Q: How does an antibody grip a site where greasy side chains lie among charges of both signs? That is the problem posed by L-rhamnose mutarotase from Burkholderia orbicola.

The target is: METIAFRMHLHPGKRDEYRRRHDAIWPELADALRAAGISDYWIFLDDDTHHLFAVLKRPADHRIAQLAETDVMRRWWAYMADLMATGPDGRPVEKALEPMFHLE

The starting antibody Fv is: VH: EVQLVESGGGLVQPGGSLRLSCAASGFDVYESDMNWVRQAPGKGLEWVANIKQESDKTYYVDSVRGRFTISRDNAKNSLYLQMNSLRAEDTAVYYCAREDLFSMGDPTINLDYWGQGTLVTVSS VL: DIQMTQSPSTLSASVGDRVTITCRASQSISSKLAWYQQKPRKAPKLLIYKADVLKSGVPSRFSGSGSGTEFTLTISSLQPDDFATYYCQQGEKLPVTFGGGTKVEIK

Folding the sequences together gives this model.
């Protein structure tokens, strides 16, 4: 299991709607995320900068790349695209973060 | 719709300079790693330079280091390649290319959008 | 630098043929390999990334496999639109490096 983190960019004023949509996450999407190997998935907001910080765990044999091309994942990204910075295919703009410290 | 349009190619003598431009639309150049890739006539693809997402960090293939400079202008949504001290072996079609976005922190380098290229010919 | 060795450099095939192209990395790149298609006087087009993930809109007759140092692109039934040059590319680290290309020609 490895822990990874990345940053996404929420549009100003969209915090409540972003939270509301995740509180009502589609069961099919939640199942797809778990099936790809994702666990302990947290998204935090710094509302002063509008940056979302995601942290998750995944095994070495995860299927995240395959998940990214699935219909359910693509539909979720299209659904969320009005709230955040996205690329031309609707996927969120991400910046990968480096681990700097881990205390067990 | 994503478009990348290169310009600024042409005929130049050895030792000369050219500045290539790449106008982007459909995405922000600041939010992607941006690359230049070249192809000599009848030859394969060679990566030339990269400028990192949301950063001033740049990387170059050894053969152009110190002679070429990649840069971007976020206000114009454009990428540039300043080419100095040009040599015959720099003759190629130059493509600008966008690096695909990461999906859920799963980084890899793949180039999902390319311009049509601009020809640079370095000849006496 | 990671060297990418691609074979064959040229192959002749007929419509309907199964075509296999191989790519070897000089060191492990795990699954971080992309495949591109390029037609004459056109820019390359991304077909496959992460060794076996088809980019959206790419026909299902294209498939990729492999990990570590050995990778394969397969076209299950060659179509007229598939006569082109194919390049592999390692996405593990800079400098980005490409294979030498495989030109697929009509027999």
């Amino acid at each position: 299991m490895e822990t990874i983190a990345f940053r996404m960019h929420l549009h100003p004023g969209k915090r409540d709607e972003y939270r509301r949509r995740h509180d009502a996450i589609w069961p099919e999407l939640a199942d797809a995320l778990r099936a790809a190997g994702i666990s302990d998935y947290w998204i935090f907001l710094d509302d002063d900068t509008h940056h979302l910080f995601a942290v998750l765990k995944r095994p070495a044999d995860h299927r995240i790349a395959q998940l990214a091309e699935t219909d359910v994942m693509r539909r979720w990204w299209a659904y969320m695209a009005d709230l955040m910075a996205t690329g031309p295919d609707g996927r969120p703009v991400e910046k990968a973060l480096e681990p700097m410290f881990h205390l067990e | 719709e994503v478009q990348l349009v290169e310009s600024g190619g042409g005929l130049v003598q050895p030792g000369g300079s050219l500045r290539l431009s790449c106008a982007a639309s459909g995405f922000d150049v600041y939010e992607s790693d941006m690359n230049w890739v070249r192809q000599a006539p009848g030859k394969g693809l060679e990566w030339v330079a990269n400028i990192k997402q949301e950063s001033d960090k740049t990387y170059y293939v050894d053969s152009v280091r110190g002679r070429f400079t990649i840069s971007r202008d976020n206000a114009k949504n454009s990428l540039y390649l300043q080419m100095n001290s040009l040599r015959a072996e720099d003759t190629a079609v130059y493509y600008c290319a966008r690096e695909d976005l990461f999906s859920m922190g799963d980084p890899t380098i793949n180039l999902d959008y390319w311009g049509q290229g601009t020809l640079v010919t370095v000849s006496s | 630098d990671i060297q990418m060795t691609q074979s064959p450099s040229t192959l002749s095939a007929s419509v309907g043929d199964r075509v296999t192209i191989t790519c070897r990395a000089s060191q492990s790149i795990s699954s971080k390999l992309a495949w591109y298609q390029q037609k004459p006087r056109k820019a390359p087009k991304l077909l496959i990334y992460k060794a076996d993930v088809l980019k959206s809109g790419v026909p299902s007759r294209f498939s990729g496999s492999g990990s570590g140092t050995e990778f394969t692109l397969t076209i299950s039934s060659l179509q007229p639109d598939d006569f082109a040059t194919y390049y592999c590319q390692q996405g593990e680290k800079l400098p980005v490096t490409f294979g030498g290309g495989t030109k697929v020609e009509i027999k």

A: It has to satisfy both kinds of chemistry at once. All structures here, and all verdicts on whether binding rises, falls or holds, are computed rather than measured. Numbering runs sequentially along each chain, not by an antibody scheme. Each step edits the incumbent, the best design so far.

Q: Take leucine in place of light-chain Glu92, a CDR-L3 residue with no lasting target contact.

A: Predicted binding is unchanged, so the starting design stays. Leucine does not engage the target either.

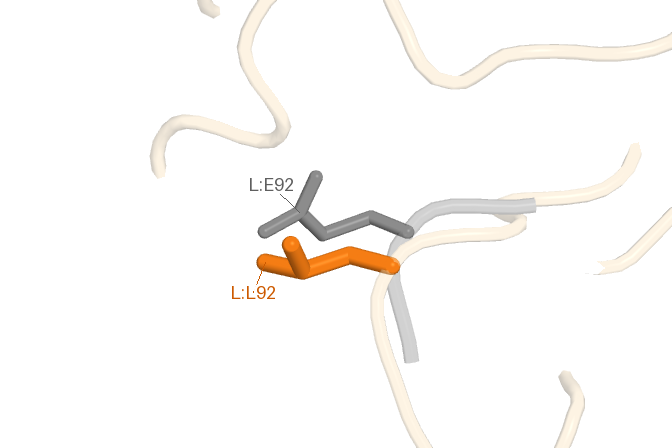
Leucine in place of light-chain Glu92, with old side chains gray, new ones orange and target residues blue, though none is near enough to appear here. In every panel, a dashed line is a polar contact in that particular model; the description keeps to bonds found in a majority of the models.

Q: What about glutamate in place of heavy-chain Asp100, which forms a salt bridge from CDR-H3 to target Arg91?

A: It is predicted to be tolerated, but is not kept. The bridge goes, and glutamate sits near the like-charged target Asp89. New hydrogen bonds elsewhere, to target Glu94 and Glu69, may compensate.

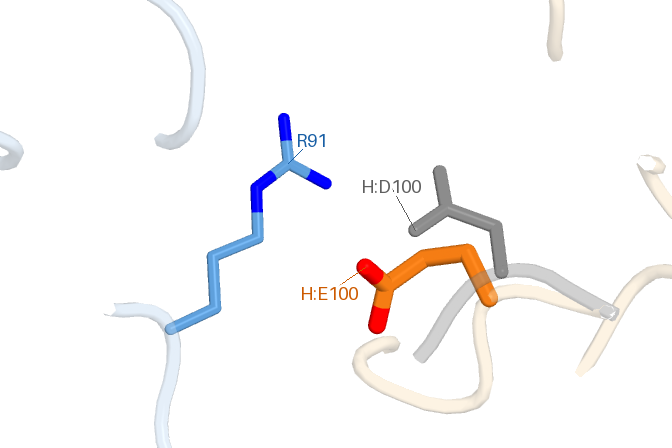
Glutamate in place of heavy-chain Asp100, beside target Arg91.

Q: Heavy-chain Met104, in CDR-H3, nestles against target Phe6, Ile38, Tyr41 and Ile64, with a backbone hydrogen bond to Glu94. And leucine in its place?

A: Predicted binding holds level, and methionine stays. Leucine retains those contacts except Ile38, apparently serving as a similar hydrophobic filler.

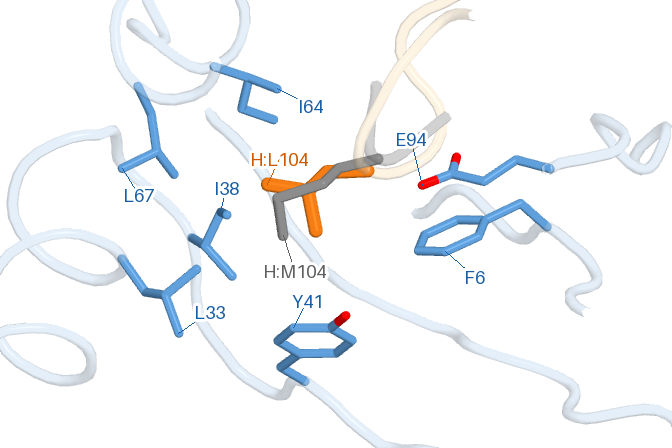
Leucine in place of heavy-chain Met104, among target Phe6, Ile38, Tyr41 and Ile64.

Q: And serine in place of heavy-chain Asp112, a CDR-H3 residue that only grazes target Arg91?

A: Predicted binding is unchanged, as is the incumbent. Serine makes no stable contact, suggesting that the graze matters little.

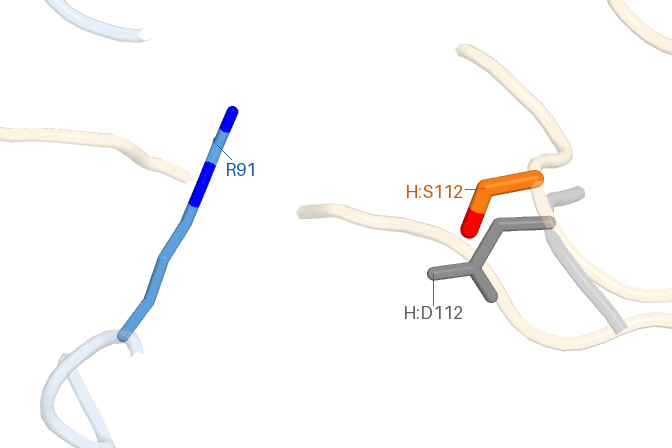
Serine in place of heavy-chain Asp112, near target Arg91.

Q: What of lysine in place of heavy-chain Pro107, also in CDR-H3, with no firm target contact?

A: This is predicted to boost binding and is carried forward. Lysine brushes target Ala96, while heavy-chain Met104 trades target Tyr41 for Leu67. Removing the rigid proline may let the loop settle differently, since so light a contact explains little.

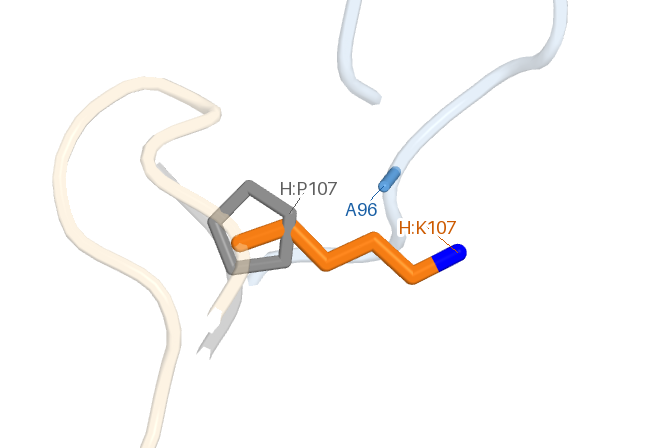
Lysine in place of heavy-chain Pro107, near target Ala96.

Q: This step puts valine in place of heavy-chain Arg98, in CDR-H3, and glutamine in place of light-chain Lys55, in CDR-L2. Both old residues hold positive charge near target Arg91, and Arg98 rests on target Pro88. What happens?

A: Predicted binding is reduced, so both are dropped. Valine still meets Pro88 and glutamine skims target Glu69, but heavy-chain Ser103 loses a hydrogen bond to Arg91. Any relief of repulsion seems outweighed, though neither edit can be blamed alone.

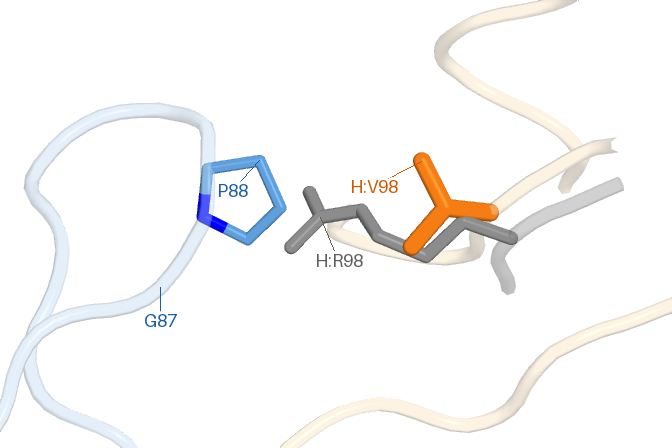
Valine in place of heavy-chain Arg98, beside target Gly87 and Pro88.

Q: In CDR-H3, heavy-chain Leu101 lies against target Arg91 and hydrogen-bonds to it through the backbone, while heavy-chain Phe102 covers target Glu94 and Ala96. What about lysine in place of Leu101 and arginine in place of Phe102?

A: The pair is predicted to diminish binding and is discarded. Lysine finds no partner, arginine scarcely reaches Glu94, and heavy-chain Asp100 loses its bridge to Arg91. Flexible cations probably replace this nonpolar packing poorly.

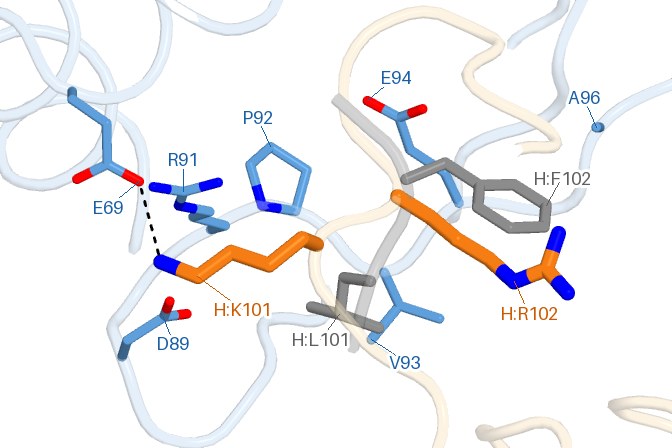
Lysine and arginine in place of heavy-chain Leu101 and Phe102, near target Arg91, Glu94 and Ala96.

Q: Consider glutamate in place of heavy-chain Lys52, in CDR-H2, with phenylalanine in place of heavy-chain Leu111, in CDR-H3. Neither old residue touches the target consistently.

A: This design is predicted to bind better and becomes the incumbent. Glu52 forms a salt bridge with target Lys95, while Phe111 stays off the target. Heavy-chain Phe102 also gains Lys95, and heavy-chain Met104 reaches target Trp77. Charge matching is a plausible reason, but an indirect effect of Phe111 cannot be separated from it.

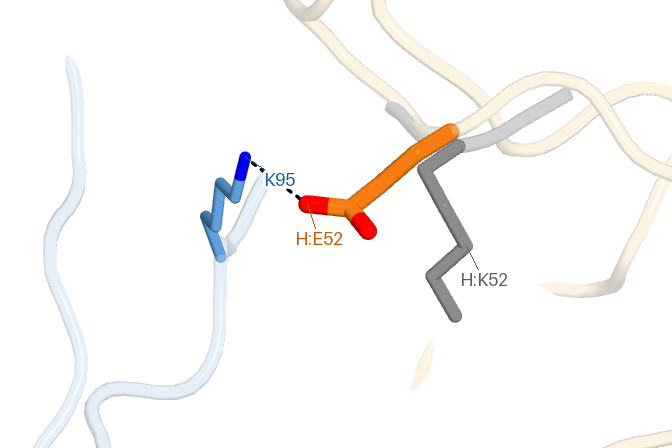
Glutamate in place of heavy-chain Lys52, beside target Lys95.

Q: And aspartate in place of that heavy-chain Glu52, now paired with target Lys95?

A: It is predicted to be tolerated, with glutamate staying. The shorter acid makes the same bridge, so charge seems to matter more than reach.

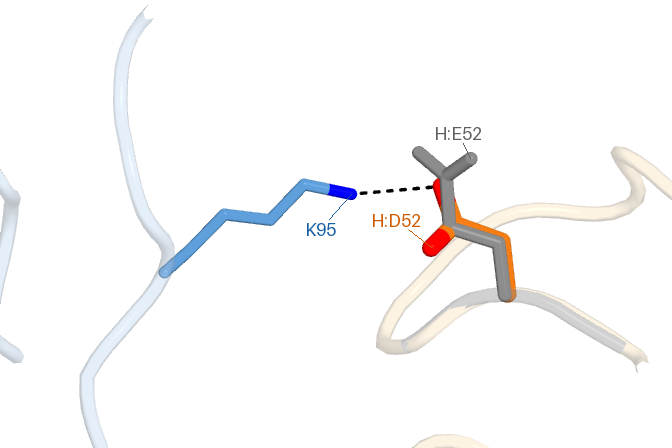
Aspartate in place of heavy-chain Glu52, beside target Lys95.

Q: Next door, heavy-chain Gln53 hydrogen-bonds to the backbone of target Glu94, and both leans on target Lys95 and bonds to it through its own backbone. What does tryptophan in its place do?

A: It is predicted to be damaging, and glutamine stays. The ring lies against target His9, Val93 and Lys95, but the hydrogen bonds vanish, as do some CDR-H3 contacts with target Trp77 and Ala96. Added surface apparently cannot repay well-placed polar bonds.

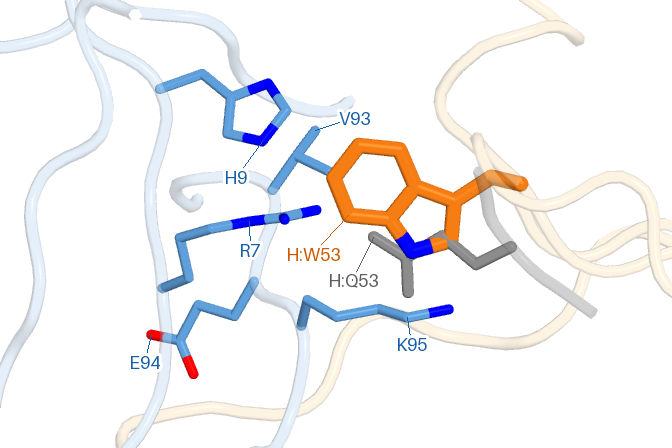
Tryptophan in place of heavy-chain Gln53, near target His9, Val93, Glu94 and Lys95.

Q: Heavy-chain Met104 now touches target Phe6, Ile64, Leu67, Met73 and Trp77. How does phenylalanine fare in its place?

A: Predicted binding is improved, and the edit joins the incumbent. Phenylalanine keeps those neighbours and the backbone bond to target Glu94, adding target Leu33, Ile38, Tyr41 and Leu56. The ring probably fills this hydrophobic pocket more completely, outweighing a backbone bond lost between heavy-chain Leu101 and target Arg91.

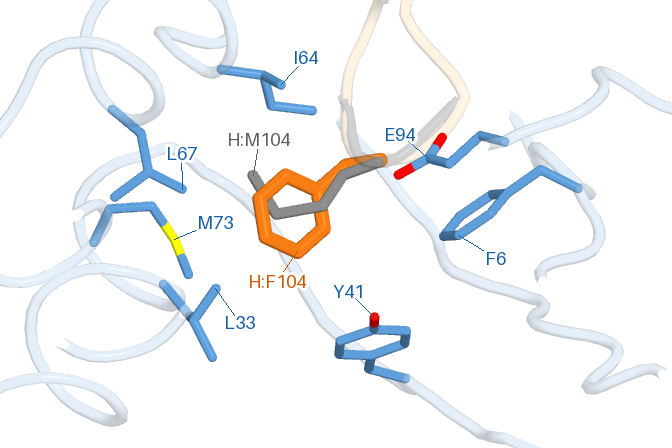
Phenylalanine in place of heavy-chain Met104, among target Phe6, Leu33, Tyr41 and Ile64.

Q: What about aspartate in place of heavy-chain Glu31, which touches target Val93 from CDR-H1, plus alanine in place of light-chain Tyr49, a framework residue hydrogen-bonded to target Glu69?

A: Predicted binding is unchanged, and neither is kept. Aspartate still touches Val93. Alanine loses Glu69, perhaps offset by heavy-chain Leu101 regaining its backbone bond.

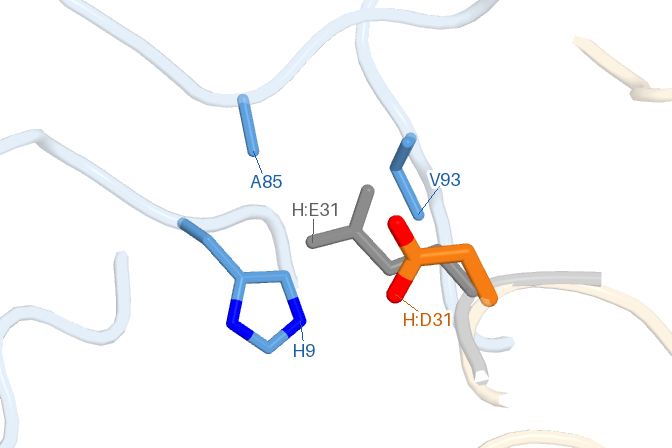
Aspartate in place of heavy-chain Glu31, near target His9, Ala85 and Val93.

Q: And just leucine in place of light-chain Tyr49, that partner of target Glu69?

A: It is predicted to be tolerated, leaving the incumbent as it is. Leucine makes no lasting contact, so the tyrosine's hydrogen bond looks dispensable.

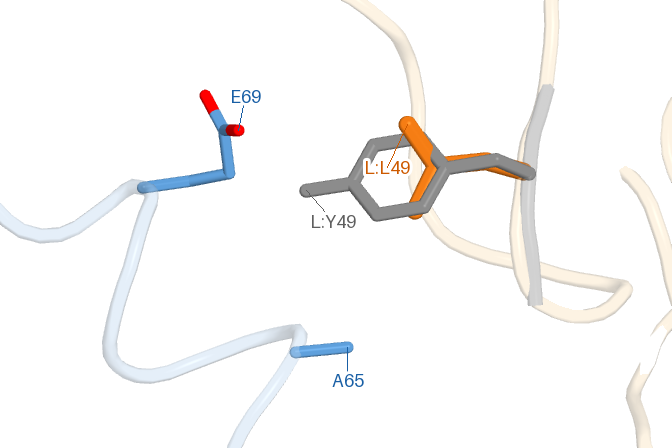
Leucine in place of light-chain Tyr49, near target Ala65 and Glu69.

Q: Suppose isoleucine goes in place of heavy-chain Phe104, in the pocket, and asparagine in place of light-chain Lys50, which rests on target Ala65 from CDR-L2?

A: The design is predicted to bind worse and is set aside. Asparagine keeps Ala65, but isoleucine gives up target Leu33, Ile38, Leu56, Leu67 and Met73. An underfilled pocket is a likely cause, although this step does not isolate it.

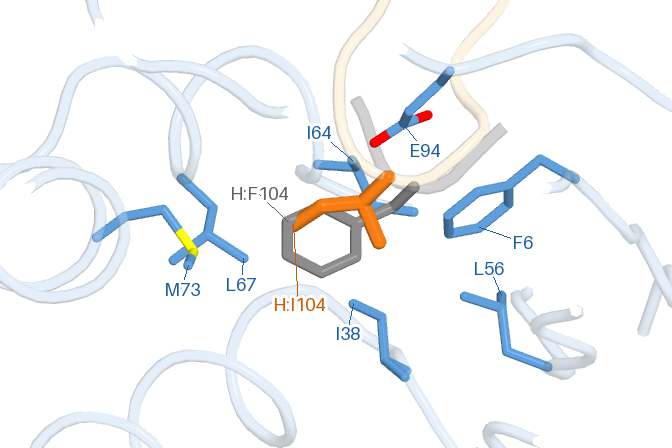
Isoleucine in place of heavy-chain Phe104, among target Phe6, Ile38, Leu56 and Ile64.

Q: What of phenylalanine in place of heavy-chain Arg98, against target Pro88?

A: That is predicted to diminish binding, so arginine stays. The ring still meets Pro88, but heavy-chain Phe102 shifts from target Lys95 and Ala96 to Phe6, Met8 and Trp77, and heavy-chain Ser103 leaves Trp77. Arginine may help position the loop, which would also fit the earlier valine step.

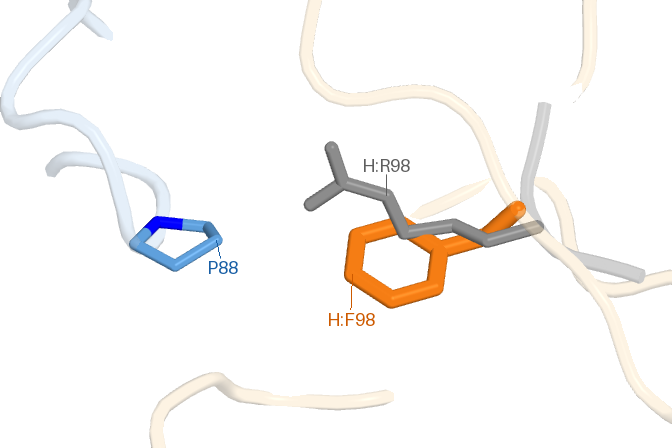
Phenylalanine in place of heavy-chain Arg98, beside target Pro88.

Q: And valine in place of heavy-chain Gly105, whose backbone hydrogen-bonds from CDR-H3 to target Glu94?

A: Predicted binding is sharply reduced, and glycine stays. Valine keeps the bond and meets target Ile4, Phe6 and Ala96, but heavy-chain Asp106 loses its salt bridge to target Arg58, and heavy-chain Phe102 and Lys107 lose packing. The loop probably needs glycine's small size or backbone freedom.

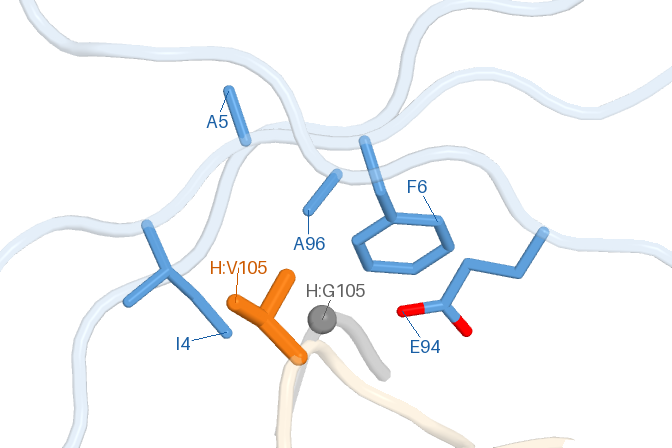
Valine in place of heavy-chain Gly105, near target Ile4, Phe6, Glu94 and Ala96.

Q: How about valine in place of heavy-chain Phe104, the ring in the hydrophobic pocket?

A: It is predicted to bind far worse, so phenylalanine stays. Valine retains the backbone bond but reaches only target Tyr41 and Ile64 in the pocket, presumably leaving much of it empty.

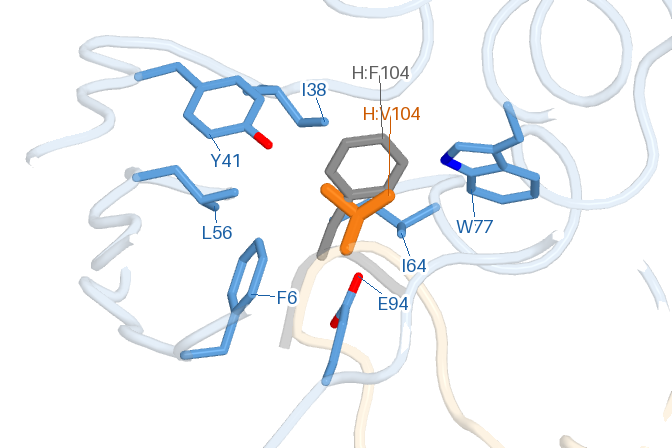
Valine in place of heavy-chain Phe104, among target Phe6, Tyr41, Ile64 and Trp77.

Q: Which design comes out best?

A: The one whose heavy chain has glutamate in place of Lys52, lysine in place of Pro107, and phenylalanine in place of both Met104 and Leu111. It is predicted to bind far better than the start, with a confidently modelled interface.

Its sequence is: VH: EVQLVESGGGLVQPGGSLRLSCAASGFDVYESDMNWVRQAPGKGLEWVANIEQESDKTYYVDSVRGRFTISRDNAKNSLYLQMNSLRAEDTAVYYCAREDLFSFGDKTINFDYWGQGTLVTVSS VL: DIQMTQSPSTLSASVGDRVTITCRASQSISSKLAWYQQKPRKAPKLLIYKADVLKSGVPSRFSGSGSGTEFTLTISSLQPDDFATYYCQQGEKLPVTFGGGTKVEIK

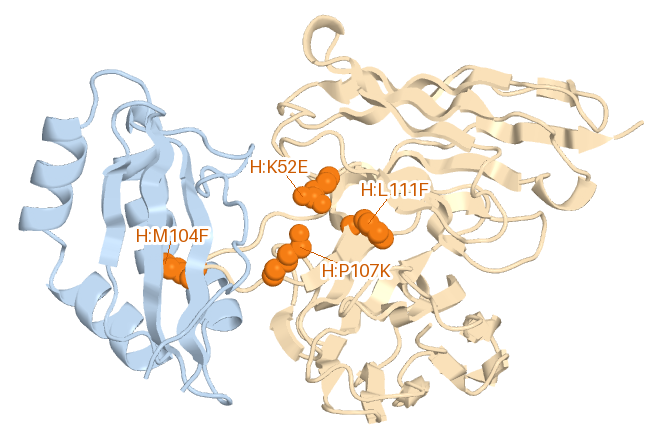
The final complex, with the target pale blue, the binder pale orange and side chains that differ from the start as orange spheres.

Q: So what does this target want from a binder?

A: The predictions favor a large hydrophobic side chain at heavy-chain 104, in the pocket around target Phe6, Tyr41 and Ile64. Phenylalanine leads, methionine and leucine are comparable, and valine falls far short. They also favor preserving the surrounding heavy-chain loop: Arg98, the nonpolar Leu101 and Phe102 pair, and Gly105, with Asp106 facing target Arg58 and lysine rather than proline at 107.

Along target Glu94 and Lys95, they favor hydrogen bonds from heavy-chain Gln53 and either acid at heavy-chain 52, though the acids appear only alongside Phe111. Light-chain 49 and 92 and heavy-chain 112 look permissive. The things to avoid are shrinking the pocket residue, crowding the glycine, making the nonpolar pair cationic and trading the glutamine's hydrogen bonds for bulk.